# Exploring the interface between a minibinder and a terminase small subunit

The target is a terminase small subunit from Methylococcaceae, possibly just one domain of it: MLIELEKPIKQRDFAALIDVSEARVSRLCKDGIIDPDASAGDMLRAYCAHMREMAAGRNASLAEERAGLAREQRLGQKIRNMQALGEWAPIDNLALALSRVTGQMATEFEAVPMLLKRAWPEISADQLNLVRDQLAKARNLLTSVGRDAIANEAARLVDYIDEFDDGKQTV

The starting design is a 67-residue minibinder: MSLLEELLRMAIRLLIKIVKKGEEAIAKGIEMSEEDEEEFIAATLLLRELEKKYPDIVKEVEEEMEQ

Here is the predicted structure of the unmutated complex.
């Protein structure tokens, strides 16, 4: 089969070209590694670059993957222990910890206007108020992110329970 | 680069430091206090949410801190 590298290629034909499943190619496209609308040549270059990075990045990227895996294992273990208690108190403790961490960020933000005034004594009150407005927006953004973190974690707990019940009911 | 974006980067740097401290303790088998563990979990969740909303900014800060 002749492949024109400057022309688009169907994902099925590309999967056959590189001898992998169509599901694998679909996954690579979904992950943004391969552009399914690109030419066959560009898709092949992207695939080869990905394979080179997987092979060549073991020293730094492997350390990052192991650290990320340890983080996920610790987080999952902590959440599962909270679930085993069957109480909302562990979620409340998490909300308090999130508030404490966002409070640390807000404290660092409070230094910004003082540093600006010291570095630029001629700064006007109007200009300082613009800075304070941005600080307030940043604080509100981080508060909203913390709220979303709690909500998403609560949703994961519900999904986990539903999957467990479904699995238990299947023979 | 806006001031809001710079403030967001400051927050992300703080979160990454907290997460890396916890990851290092886990890797070395050092037992964390309950407060440190809760802080590590909270920072991890916040960073995860920020990664969803601002993936490019989080990636850039992570790359800067690895240098």
């Amino acid at each position: 089969m002749l492949i024109e590298l400057e022309k688009p290629i169907k994902q099925r034909d590309f999967a056959a070209l590189i001898d992998v499943s169509e599901a694998r190619v679909s996954r690579l496209c979904k992950d943004g590694i391969i552009d399914p609308d690109a030419s066959a040549g560009d898709m092949l270059r992207a695939y080869c670059a990905h394979m080179r990075e997987m092979a060549a990045g073991r020293n730094a990227s492997l350390a990052e993957e192991r650290a990320g895996l340890a983080r996920e294992q610790r987080l999952g273990q902590k959440i599962r222990n909270m679930q085993a208690l069957g109480e909302w108190a562990p979620i409340d403790n998490l909300a308090l910890a999130l508030s404490r961490v966002t409070g640390q960020m807000a404290t660092e933000f409070e230094a910004v206007p003082m540093l600006l005034k010291r570095a630029w004594p001629e700064i006007s009150a109007d200009q300082l108020n613009l800075v304070r407005d941005q600080l307030a927006k940043a604080r509100n953004l981080l508060t909203s992110v913390g709220r979303d973190a709690i909500a998403n974690e609560a949703a994961r707990l519900v999904d986990y329970i539903d999957e467990f019940d479904d699995g238990k009911q299947t023979v | 680069m806006s001031l809001l974006e710079e403030l967001l980067r400051m927050a992300i740097r703080l979160l990454i430091k907290i997460v890396k401290k916890g990851e290092e303790a886990i890797a070395k088998g050092i037992e964390m206090s309950e407060e440190d563990e809760e802080e590590f979990i909270a920072a991890t969740l916040l960073l995860r949410e920020l990664e969803k909303k601002y993936p490019d900014i989080v990636k850039e800060v992570e790359e800067e801190m690895e240098q």

All structures and binding effects here come from computation, and none has been tested by experiment.

The site is a helical surface. The binder's first helix runs along a hydrophobic patch on the target that includes Met105, Phe109, Leu135 and Leu142. Its second helix lies against the target's Leu94, Ala97, Leu98 and Val145, with charged target residues such as Arg71 and Arg74 nearby.

Each round mutates the best design so far, called the reference, and is compared with it. Mutations always refer to the binder and carry forward only when the variant becomes the reference.

## Helix 1 and the start of helix 2

Q: In round 1, what do Leu4Gln, Leu14Val, Lys17Arg and Glu37Phe do together?

A: Predicted affinity increases, and this variant becomes the reference. Gln4 trades packing on the target's Lys137 and Ala138 for hydrogen bonds to Gln134. Val14 keeps touching target Met105, while Arg17 forms a salt bridge with target Glu108, where lysine had no steady partner. Position 37 gives up its salt bridge to the target's Arg74 and packs on Asn59, Ala63 and Trp88. The whole binder also shifts, so no single mutation can take the credit.

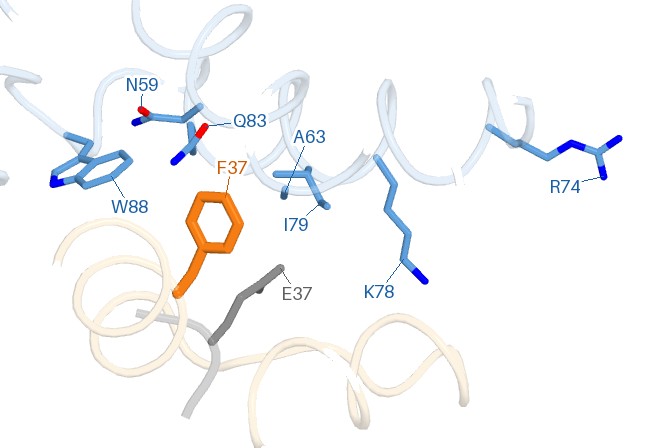
Glu37Phe near target Asn59, Ala63, Arg74 and Trp88, with the old side chain gray, the new one orange and target residues blue. Throughout, dashed lines are the polar contacts of just the one model drawn; the discussion ignores those that don't recur across predictions.

Q: Round 2 tries Ala11Gly. What happens without the methyl group?

A: The design ranks better and is the new reference. Alanine packed on the target's Met105 and Leu142, which glycine only grazes. Elsewhere some contacts fade, while binder Glu39, Ile41 and Glu49 gain packing on target Arg100, Leu94 and Val145, respectively. Glycine usually costs helix stability, but here the extra room may let the binder settle more comfortably.

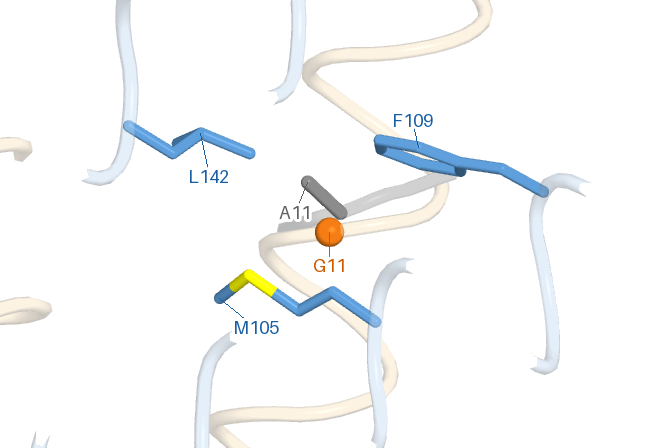
Ala11Gly beside target Met105, Phe109 and Leu142.

## Along helix 2

Q: How does Glu35Ile fare in round 3?

A: The ranking is essentially unchanged, so the reference stays. Glutamate rested against the target's Arg100, and isoleucine hardly reaches it. That contact probably contributes little.

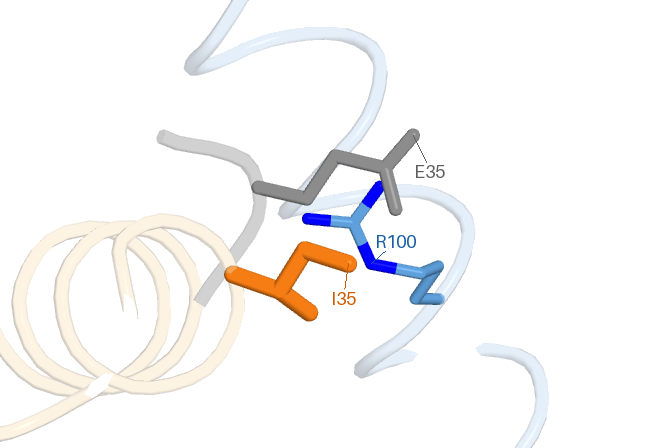
Glu35Ile beside target Arg100.

Q: What does an aromatic ring do in round 4, with Leu50Phe?

A: Predicted affinity holds steady, and Leu50 is kept. Both side chains pack on the target's Val145, but the ring touches Met105 in place of Leu142. Other contacts come and go, including the loss of binder Glu38's hydrogen bond to target Asn93. This looks like an even trade between hydrophobic residues.

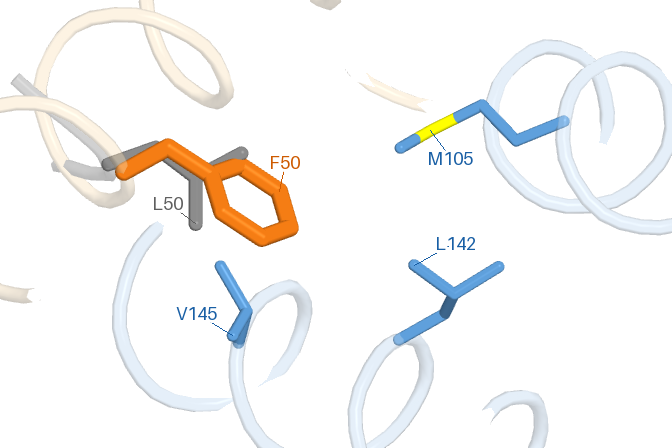
Leu50Phe among target Met105, Leu142 and Val145.

Q: Round 5 introduces Ala42Lys. How does it compare?

A: It ranks far worse and is dropped. Ala42 sits against the target's Ala97, whereas the lysine variant cannot be placed reliably. A long, charged side chain probably has no room where the helices come this close.

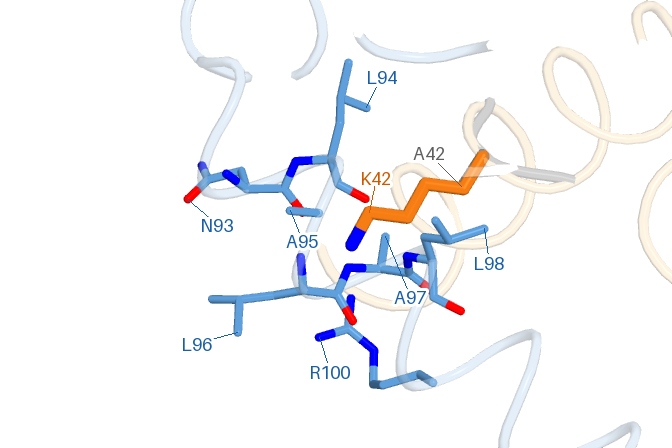
Ala42Lys, overlaid on the earlier design's pose, near target Leu94, Ala97 and Leu98.

Q: And Glu49Ile, in round 6?

A: Predicted affinity decreases sharply, so Glu49 stays. Glutamate packs on the target's Val145 and Ala149 and hydrogen-bonds to Asn152. Isoleucine cannot make that bond and is bulkier near the backbone. Either could matter, but the variant's placement is too uncertain to tell.

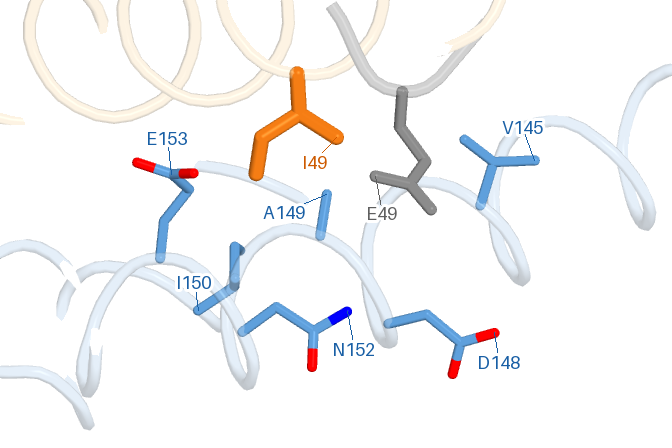
Glu49Ile near target Val145, Ala149 and Asn152.

## Binder position 37 and its surroundings

Q: What follows from combining Met10His, Ile30Met, Glu34Ala and Glu39His in round 7?

A: The combination ranks far worse and is set aside, with no dependable model of the complex. In the reference, Met10 packs on the target's Glu108, Phe109 and Val112. Glu39 makes a salt bridge to target Arg100 and a hydrogen bond to Gln104. Ile30 and Glu34 make little or no contact, so the histidines are the likelier cause, though neither is tested alone.

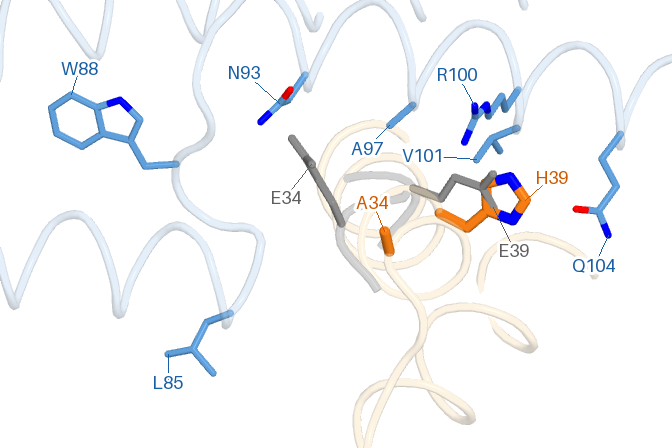
Glu39His and Glu34Ala near target Asn93, Arg100 and Gln104.

Q: Round 8 restores a starting residue with Phe37Glu. What is the effect?

A: Predicted affinity decreases, and Phe37 remains. The ring, which packs on the target's Met82 in this reference, gives way to salt bridges with Arg74 and Lys78. These look attractive, but exposed salt bridges often gain little over contact with water. The result suggests that Glu37Phe contributed in round 1.

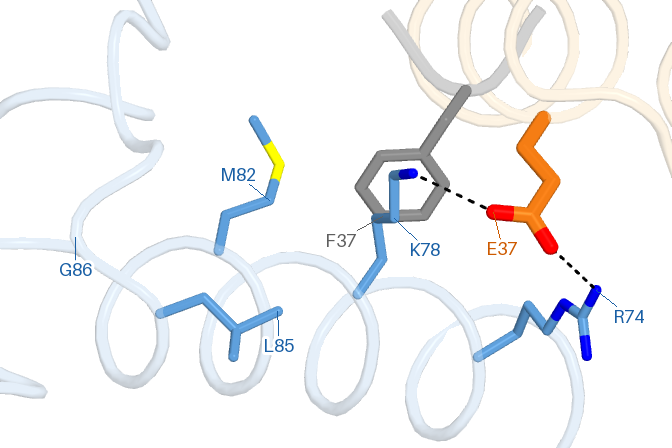
Phe37Glu near target Arg74, Lys78 and Met82.

Q: Where do Glu38Gln, Ile41Leu, Leu45Ala and Leu50Ile take the design in round 9?

A: It ranks far below the reference and is discarded. Before mutation, Glu38 bonds to the target's Asn93 and Arg100, Ile41 packs on Asn59 and Leu94, Leu45 on Glu153, and Leu50 on Leu142 and Val145. Afterwards, no binding arrangement is convincing. Removing a charge while reshaping so much packing may be too disruptive, but the effects cannot be separated.

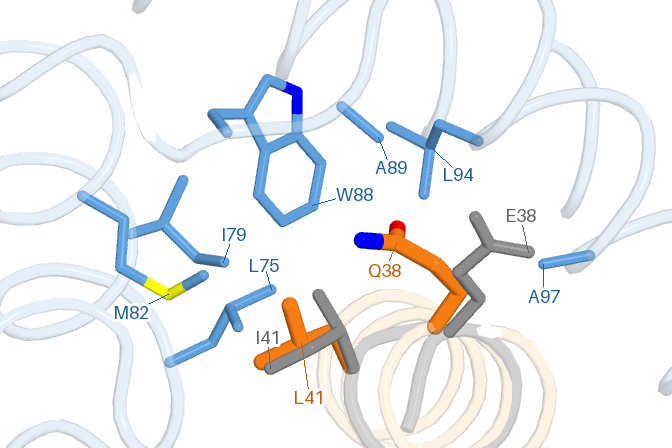
Glu38Gln and Ile41Leu near target Leu75, Trp88 and Leu94.

Q: What does Phe37Ile change in round 10?

A: The two designs rank about level, and the reference stands. Isoleucine loses the packing on target Met82 and finds no steady replacement, while binder Leu45 gains contact with target Ile150. The ring's own contact thus seems dispensable. With round 8, this suggests a preference for nonpolar over acidic here, which the contacts alone do not explain.

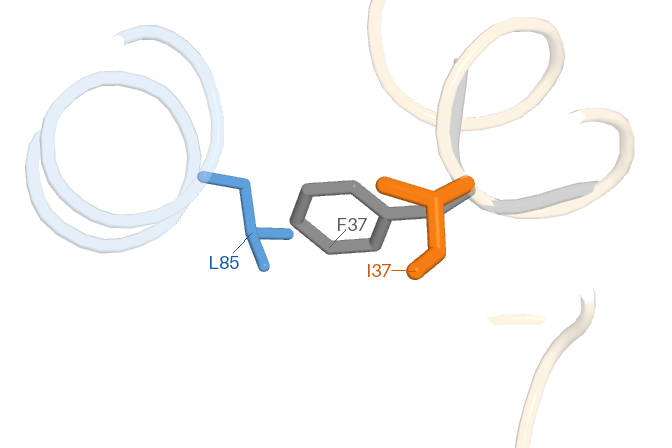
Phe37Ile near target Leu85, with the old binder overlaid on the new pose.

## Facing target Met105 and Ala97

Q: Round 11 shortens a side chain with Leu15Ala. How does it rank?

A: It ranks better and takes over as the reference. Leucine packed on the target's Met105, which alanine only brushes. The binder shifts, bringing its Leu45 onto target Ile150 and its Arg48 into a salt bridge with target Glu153. As at position 11, less bulk beside Met105 may help the other helix seat itself.

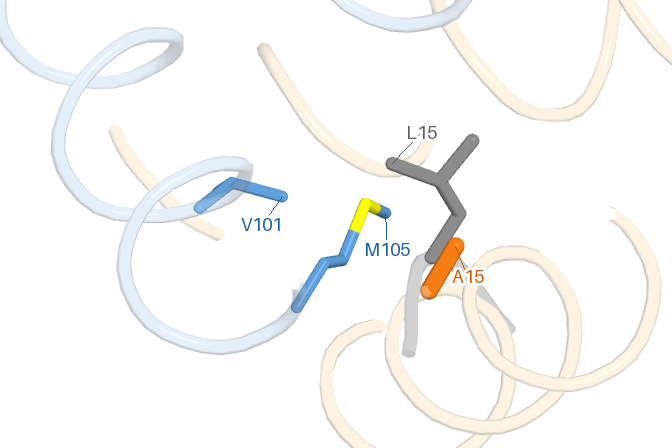
Leu15Ala beside target Val101 and Met105.

Q: What about Ala42Trp, in round 12?

A: Predicted affinity decreases steeply, and Ala42 is retained. Alanine packed on the target's Ala97 and Leu98, while tryptophan reaches Leu94, Ala97 and Ile150. The binder moves, losing Glu38's hydrogen bond and packing from Ile41 and Leu45. Its Glu49 gains a hydrogen bond to target Asn152 but approaches the like-charged Asp148. Since lysine also fared badly, size is the likely problem.

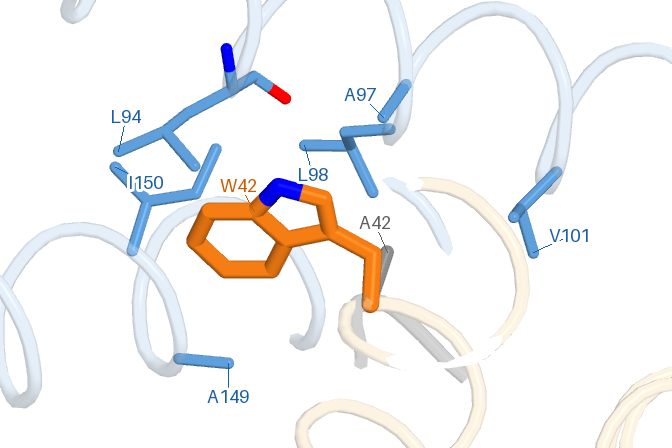
Ala42Trp among target Leu94, Ala97, Leu98 and Ile150.

Q: Round 13 adds a charge with Ala15Asp. What results?

A: Predicted affinity hardly moves, so Ala15 stays. Aspartate packs on the target's Met105, and binder Glu39 loses contact with target Val101. Position 15 apparently need not be hydrophobic, as both residues tried that are smaller than leucine do about equally well.

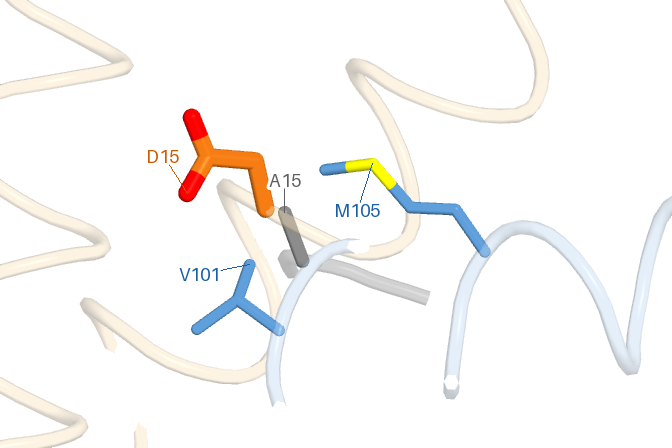
Ala15Asp beside target Val101 and Met105.

## Around target Phe109 and Ile150

Q: How does Leu7Val perform in round 14?

A: It ranks worse and is not kept. Valine touches the same target residues as leucine: Phe109, Leu135 and Ala138. Binder Leu8 gains some packing, but Gln4 loses its contact with target Ala138 and its hydrogen bond to the backbone of Gln134. The shorter, beta-branched residue may fill the patch less well and unsettle this end of the helix.

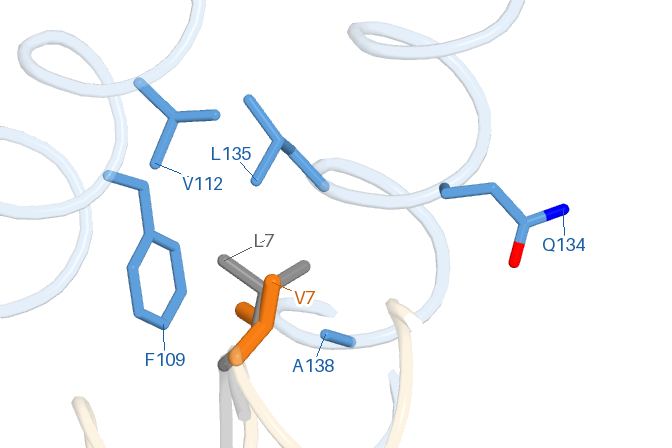
Leu7Val against target Phe109, Leu135 and Ala138.

Q: Round 15 combines Met10Glu, Glu23Phe, Ala43Val and Glu62Phe. What is the result?

A: Predicted affinity decreases greatly, leaving the reference in place. The variant has no trustworthy docked position. Glu10 would put an acid beside the target's Glu108 and Phe109, where methionine packed, and Val43 might crowd target Val101. The phenylalanines replace glutamates that touch target Arg71, with Glu62 forming a salt bridge. Any of these could contribute.

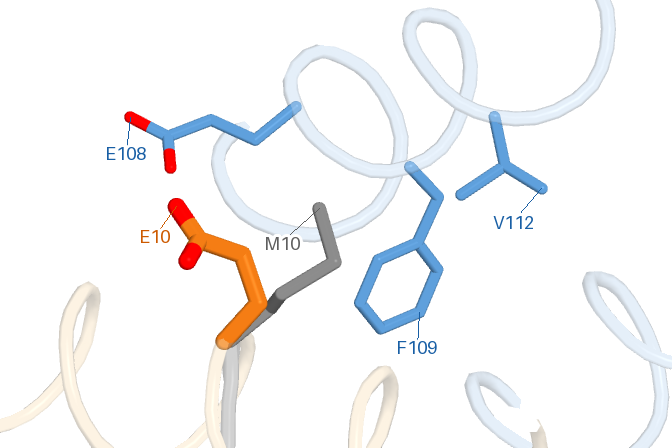
Met10Glu, overlaid on the earlier design's pose, near target Glu108, Phe109 and Val112.

Q: What does the polar swap Leu45Asn do in round 16?

A: The design ranks worse, so Leu45 stays. Leucine packed on the target's Ile150 and Glu153, while asparagine only skims its surroundings. The binder shifts, its Ile41 leaves target Leu94, and its Glu49 nears target Asp148. This position probably needs leucine's nonpolar bulk.

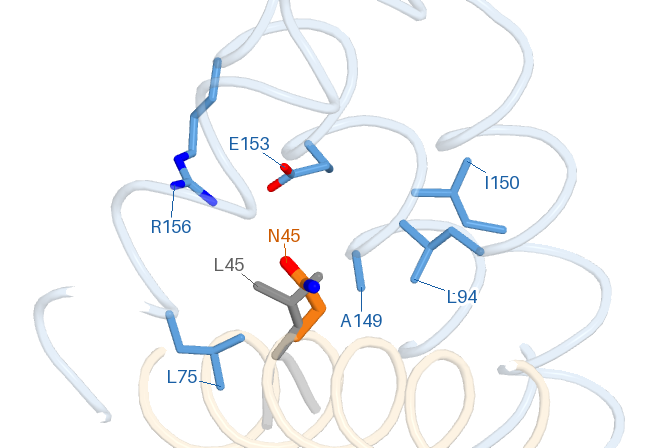
Leu45Asn near target Leu94, Ile150 and Glu153.

## What this target wants

The best design comes from round 11 and carries Leu4Gln, Ala11Gly, Leu14Val, Leu15Ala, Lys17Arg and Glu37Phe. It ranks far better than the start, and its interface is modeled with confidence.

Its sequence is: MSLQEELLRMGIRVAIRIVKKGEEAIAKGIEMSEEDFEEFIAATLLLRELEKKYPDIVKEVEEEMEQ

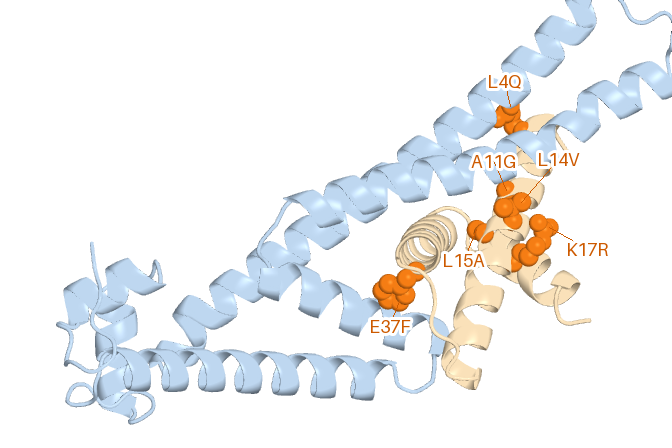
The final complex, with the target pale blue, the binder pale orange and side chains that differ from the start as orange spheres.

On helix 1, the predictions favor leucine at position 7 against the target's Phe109 and Leu135, with small residues at 11 and 15 beside Met105. Binder Met10 extends the packing, and Gln4 and Arg17 bond to target Gln134 and Glu108, though these three were changed only in groups.

On helix 2, they favor alanine at 42 against the target's Ala97, leucine at 45 against Ile150, and glutamate at 49 beside Ala149. Position 50 accepts leucine or phenylalanine, and 37 accepts phenylalanine or isoleucine. Binder Glu38, Glu39 and Arg48 supply polar contacts to target Asn93, Arg100 and Glu153, although none was tested alone.

The predictions argue against bulk at 42, valine at 7, glutamate at 37, asparagine at 45 and isoleucine at 49. Overall, they favor side chains that leave both helices room to settle against the target, even when that means giving up a local contact.